We begin with a nanobody lying against a largely helical patch of its target, a calcium-binding protein from a Betaproteobacteria bacterium. Every structure and binding effect here is a prediction, and nothing has been measured.

Here is the target: MQGLLEEMQQCKSVKACIDFALTDAYGEYEHASAWLTCIETMFGRFDRVRLMGEQVALQGFNLENELTVVVVCRKGKRRACIALDSVEFPDITPIEARWLKAWRKSSRGVA

And here is the starting nanobody: QVQLVESGGGLVQPGGSLRLSCAASGFTVYNYNMAWFRQAPGKEREGVSWLPAAVNRATYVDSVKDRFTISRHNANNTVYLQMNMLKPEDTAIYYCAALRVPRPRRKAESYQYWGQGTQVTVSS

In silico complex, binder last:
Amino acid sequence: MQGLLEEMQQCKSVKACIDFALTDAYGEYEHASAWLTCIETMFGRFDRVRLMGEQVALQGFNLENELTVVVVCRKGKRRACIALDSVEFPDITPIEARWLKAWRKSSRGVA
Amino acid sequence: QVQLVESGGGLVQPGGSLRLSCAASGFTVYNYNMAWFRQAPGKEREGVSWLPAAVNRATYVDSVKDRFTISRHNANNTVYLQMNMLKPEDTAIYYCAALRVPRPRRKAESYQYWGQGTQVTVSS
């Protein structure tokens, strides 16, 4: 079996990313779990992000209230959980941008 | 090296309770889809309970719903199956399984890592 990152990199469209993440996932909690796994895997190479124009240390990802993907950021001795959509990843690749777009579309298109 | 070790099986009377444990090493149970399966003599292995990564929202096969509870205990990297109101038809070898993919999978063939199983026998 190929690794998860390699499989994710073969998703050629936003729709393919969403289908890969959510096929056989039922309900909002399984969707959240699936997106956390995908985001952790695709964005694992980053050790910093930009938050409000400032670079901060990226320590990882988690779910807030078991539903919302958040980024765990550190500045000095302080840690904060920041909404994924509030950070910018430096030098993001087209594949990485596609996966963020897929997550945004799925998260905002739930109706 | 990934390893899953089940324990807590045994002989119990109908109506009794058991708690199975699945101690994991080589990965963090919080980050994996965790599941329990069982196999009765002469039958195919069937899913019992599924717990997605990072959430405490489990699903169960209908025959055990409201009697069994899967839980994750991150501090000791262990998953539990609390089995109440046990019936003779619950007699089986119970297996813990783990999977690192974005979506929960229900079928045994999809799971990457398995314990060796623990026997549960429910009889008078």

Numbering is sequential along each chain, with no antibody scheme. In CDR1, Y30 hydrogen-bonds to target N62. CDR2 runs past target Y29, S33, L63 and E66. CDR3 sets P102 among hydrophobic side chains, while R100 and R106 form salt bridges with target E40 and E30. This design is our first template, meaning the best design so far, on which each trial is made and judged.

Take V55→S, in CDR2, where the valine rests against target E66. The modelled interface deteriorates sharply, and no reliable pose emerges. Serine probably offers too little nonpolar surface to replace that packing.

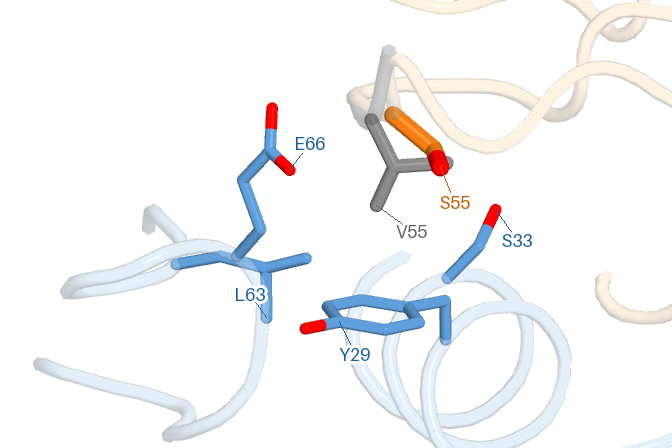
V55→S on the template's pose near target Y29, S33, L63 and E66, with the old side chain gray, the new one orange and target residues blue. Only one of the repeated predictions is pictured each time, with dashes for its possible hydrogen bonds; the text follows the consensus of the predictions, so the two can differ.

In CDR1, N33→T replaces an asparagine that only grazes target S33. This is predicted to be very harmful, leaving no convincing pose. So faint a contact does not explain the loss; perhaps the asparagine supports the loop's shape.

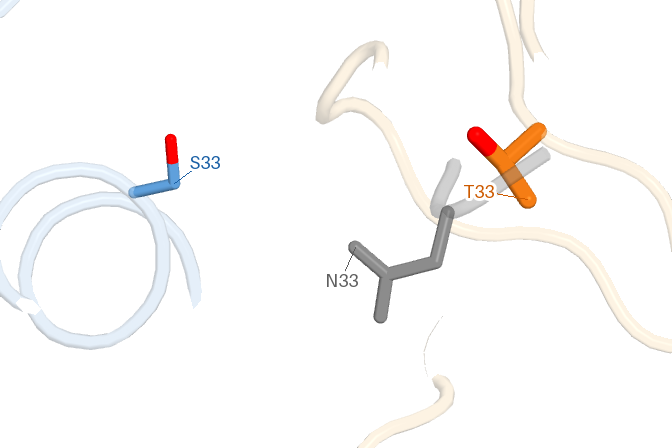
N33→T beside target S33.

Y30→F removes the hydroxyl from the CDR1 tyrosine that hydrogen-bonds to target N62. The edit is predicted to be harmless but brings no gain, so the template stays. Phenylalanine just brushes N62, and binder Q112 picks up target M1. The hydrogen bond seems dispensable.

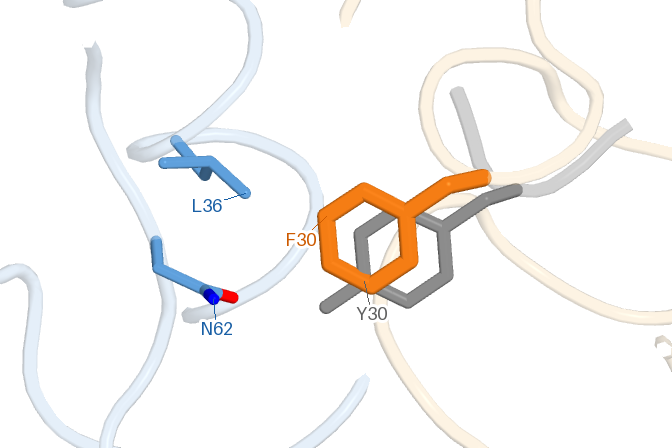
Y30→F with target L36 and N62.

Now to CDR3 and P102→Y. The proline nestles among target L4, F20, A21, A34 and C38, sharing a backbone hydrogen bond with A34. With tyrosine, the modelled interface deteriorates badly and the binder has no clear placement. The ring may be too large for this hollow.

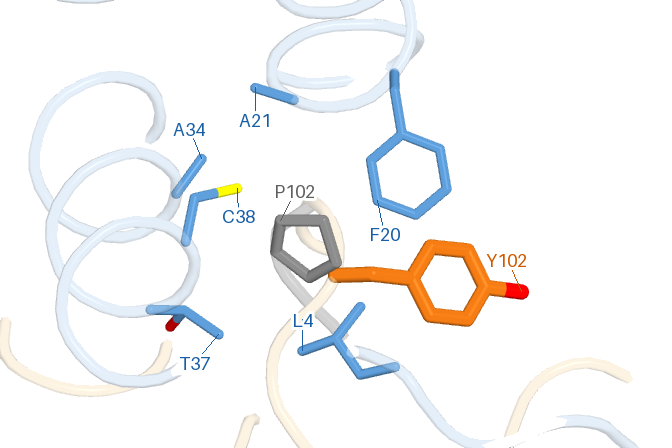
P102→Y on the template's pose, among target L4, F20, A21, A34 and C38.

P52→S changes a CDR2 proline in glancing contact with target E30 and S33. The predicted harm is large, and the pose becomes uncertain. With so little contact to lose, proline's rigidity is plausibly what matters.

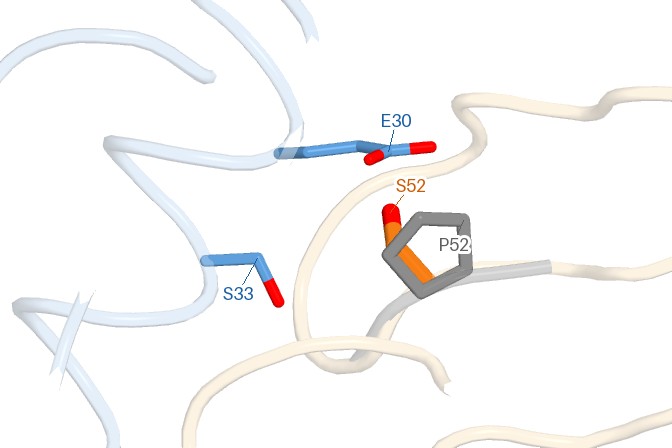
P52→S on the template's pose, near target E30 and S33.

P102→A puts a small side chain where the proline meets target F20, A21 and A34. It is predicted to be very harmful, with no dependable pose. Alanine should fit, so it probably underfills the hollow or leaves the loop too flexible.

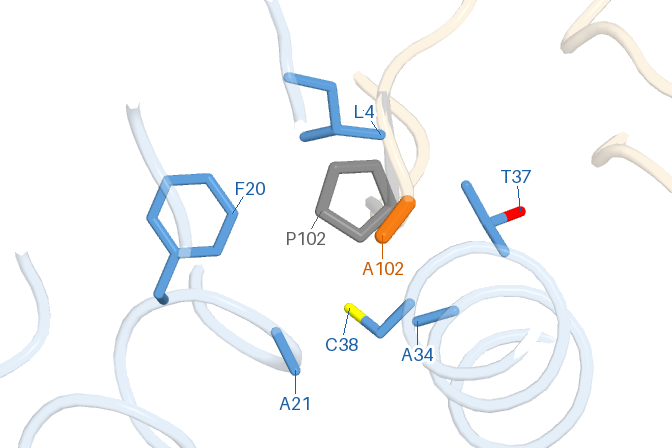
P102→A on the template's pose, among target L4, F20, A21, A34 and C38.

Next door, R103→Y replaces an arginine that hydrogen-bonds to the backbone of target F20 and T23 and lies against T23 and A25. The modelled interface deteriorates severely, yielding no trustworthy pose. Tyrosine likely cannot stand in for arginine's charge and multiple hydrogen-bond donors.

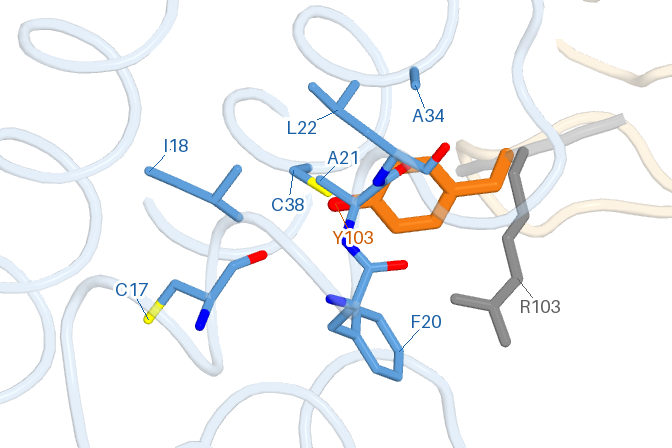
R103→Y on the template's pose, near target F20, A21, L22 and A34.

P102→M offers a flexible, nonpolar chain to the proline's neighbours, including target L4, F20 and C38. Here the prediction is of great harm, and no settled pose appears. Since aromatic, small and flexible replacements all fare badly, the site seems to need proline's compact ring and constrained backbone.

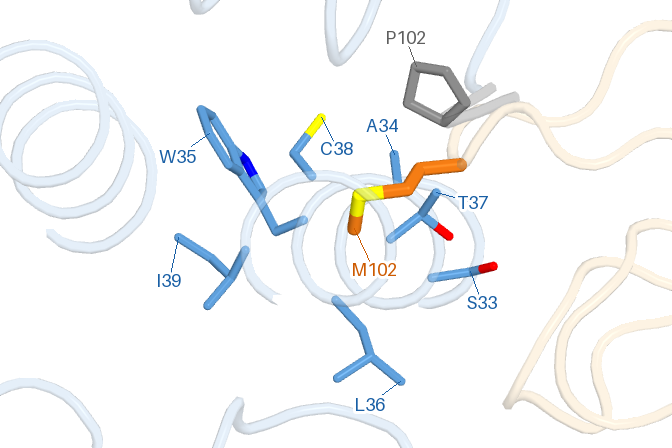
P102→M on the template's pose, beside target S33 through I39.

Back in CDR1, N31→R lengthens a residue that hardly reaches target E40. The modelled interface improves, and this becomes the template. R31 lies against E40, forms a salt bridge with it and hydrogen-bonds to the backbone of target F61, while binder R100 gains contact with target T37. Added reach and a complementary charge are the likely reasons.

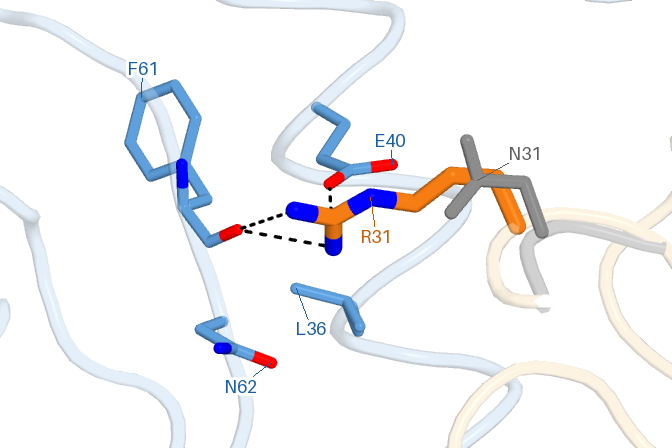
N31→R with target L36, E40, F61 and N62.

P104→R alters a CDR3 proline that touches target E30 in the starting design but has no lasting contact in the current template. This is predicted to be helpful, and we carry it forward. R104 only skims target T23 and D24, but binder V101 now meets target L4, and binder R103 leans on target F20. A positive charge near acidic D24 may help, as may a freer backbone.

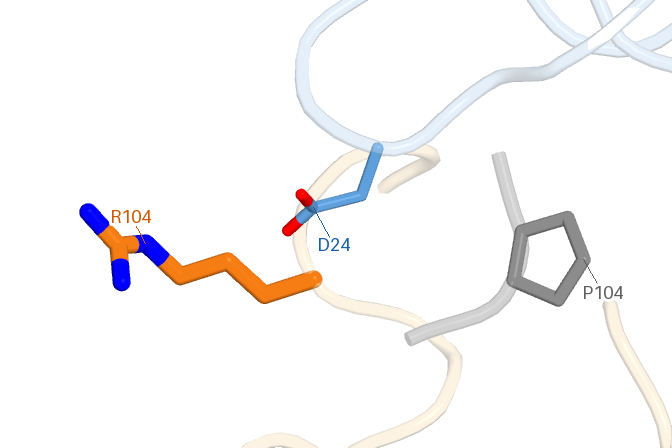
P104→R near target D24, with the earlier binder laid onto the new pose.

L99→G strips the side chain from a CDR3 leucine with no consistent target contact. The modelled interface improves, so G99 joins R31 and R104 in the template. Glycine makes no steady contact either, but its neighbours shift. Binder R103 gains a backbone-to-backbone hydrogen bond with target F20, R104 settles against target T23, and R105 bonds to the backbone of target E30, although V101 leaves target L4. Glycine presumably lets the loop seat itself better.

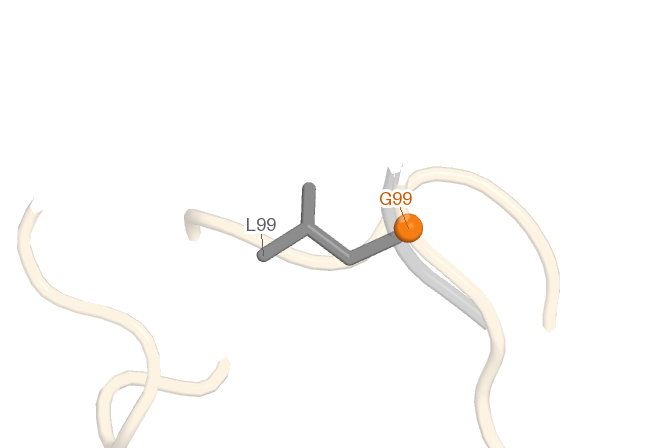
L99→G, with no target residue close enough to draw.

Y32→P replaces the CDR1 tyrosine that now rests on target M1. It is predicted to be very harmful, and the binder cannot be placed with confidence. Proline removes the aromatic ring and may also distort the backbone beside R31.

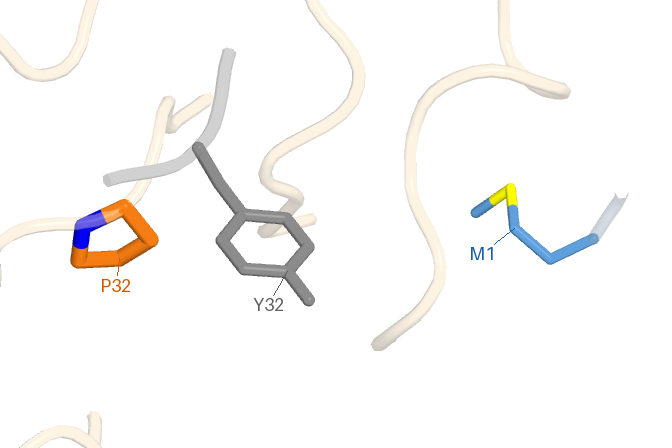
Y32→P beside target M1.

With R104→N, a short, neutral residue replaces the arginine that lies against target T23 and shares a backbone hydrogen bond with it. The modelled interface deteriorates greatly. N104 makes a backbone hydrogen bond to target D24, but binder Y30 and V55 lose their packing against target N62 and S33, respectively. Losing charge or length here may unsettle the wider interface.

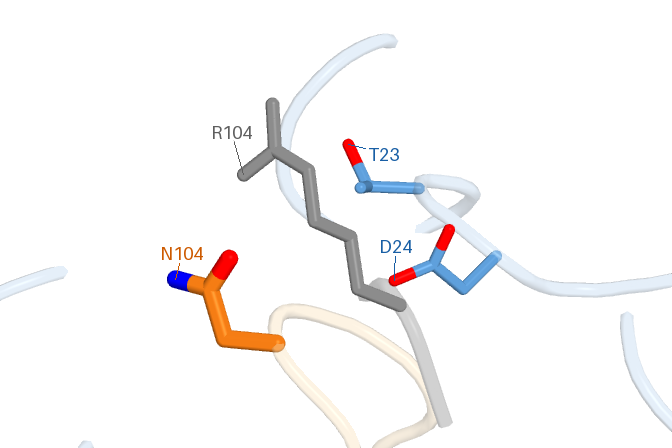
R104→N with target T23 and D24.

N33→Y brings an aromatic ring to the CDR1 position that grazes target S33. This edit is predicted to be harmful. Y33 scarcely meets target E30, and although binder R105 gains a bond to the backbone of target D24, R103 loses its backbone bond with target F20 and R104 loses its hold on target T23. Together with the threonine result, this suggests that asparagine helps keep the loops arranged.

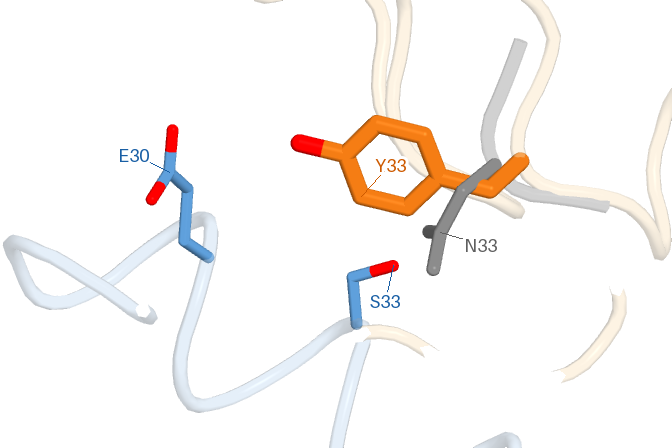
N33→Y with target E30 and S33.

In CDR2, R57→K changes an arginine that packs against and hydrogen-bonds to target Y29 and forms a salt bridge with target E66. The modelled interface is about as good as before, and the template stands. Lysine retains only the Y29 packing, which hints that the polar contacts add little.

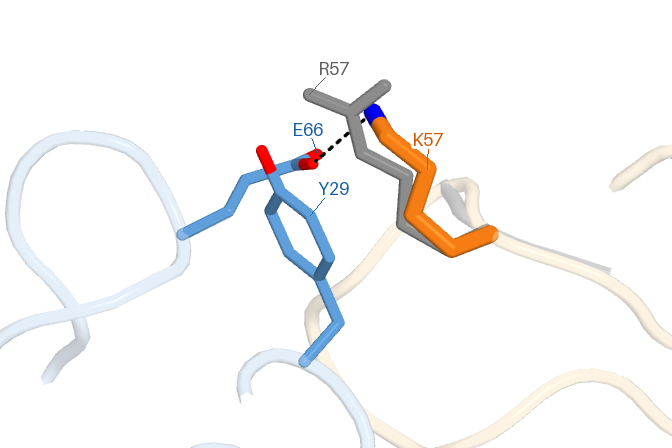
R57→K with target Y29 and E66.

R104→K swaps one positive residue for another where CDR3 holds target T23. The swap is predicted to be harmless, and the template keeps arginine. K104 merely brushes target D24, while the T23 contacts and binder R103's backbone bond with target F20 disappear. Because lysine serves where proline and asparagine do worse, a long, positive side chain probably counts for more than those particular contacts.

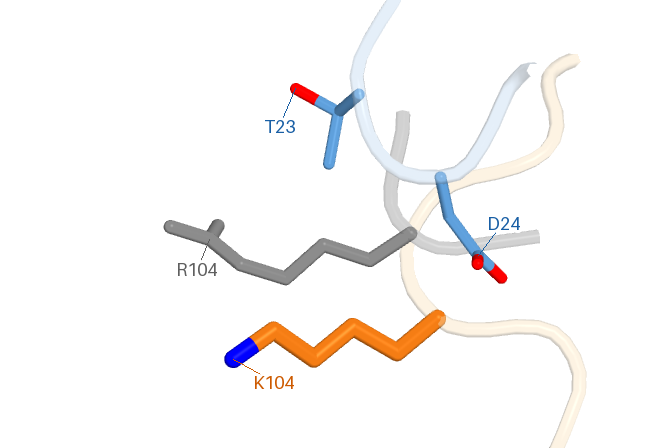
R104→K with target T23 and D24.

The best design overall carries N31→R, L99→G and P104→R. Its interface is confidently modelled and predicted to be far better than the starting one.

Here is its sequence: QVQLVESGGGLVQPGGSLRLSCAASGFTVYRYNMAWFRQAPGKEREGVSWLPAAVNRATYVDSVKDRFTISRHNANNTVYLQMNMLKPEDTAIYYCAAGRVPRRRRKAESYQYWGQGTQVTVSS

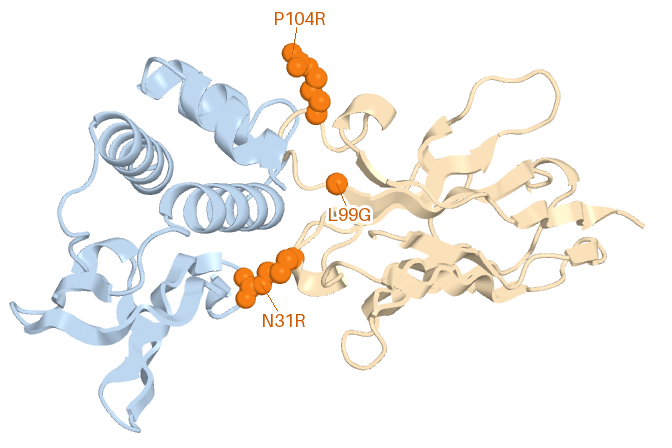
The whole final complex, with the target pale blue, the binder pale orange and the side chains that differ from the start as orange spheres.

So what does this target want? The predictions favor long, positive side chains facing its acidic surface. In the best design, binder R31 and R100 pair with target E40, R103 with target E7, and R105 and R106 with target E30, though positions 100, 105 and 106 are untested. Either arginine or lysine serves at binder 104, near target D24, and at 57, against target Y29.

They also favor close nonpolar packing: binder P102 against target F20, A21 and A34, V55 against target S33 and E66, and Y32 against target M1. Tyrosine and phenylalanine both suit binder position 30. Behind these contacts, the preferred binder residues are G99, P52 and N33, probably for the loop shapes they allow.

What the predictions advise against is replacing P102, P52 or N33, trading the arginine at 103 or 104 for a neutral residue, and putting serine at 55 or proline at 32. A residue that hardly touches this target can still matter greatly to the modelled fit.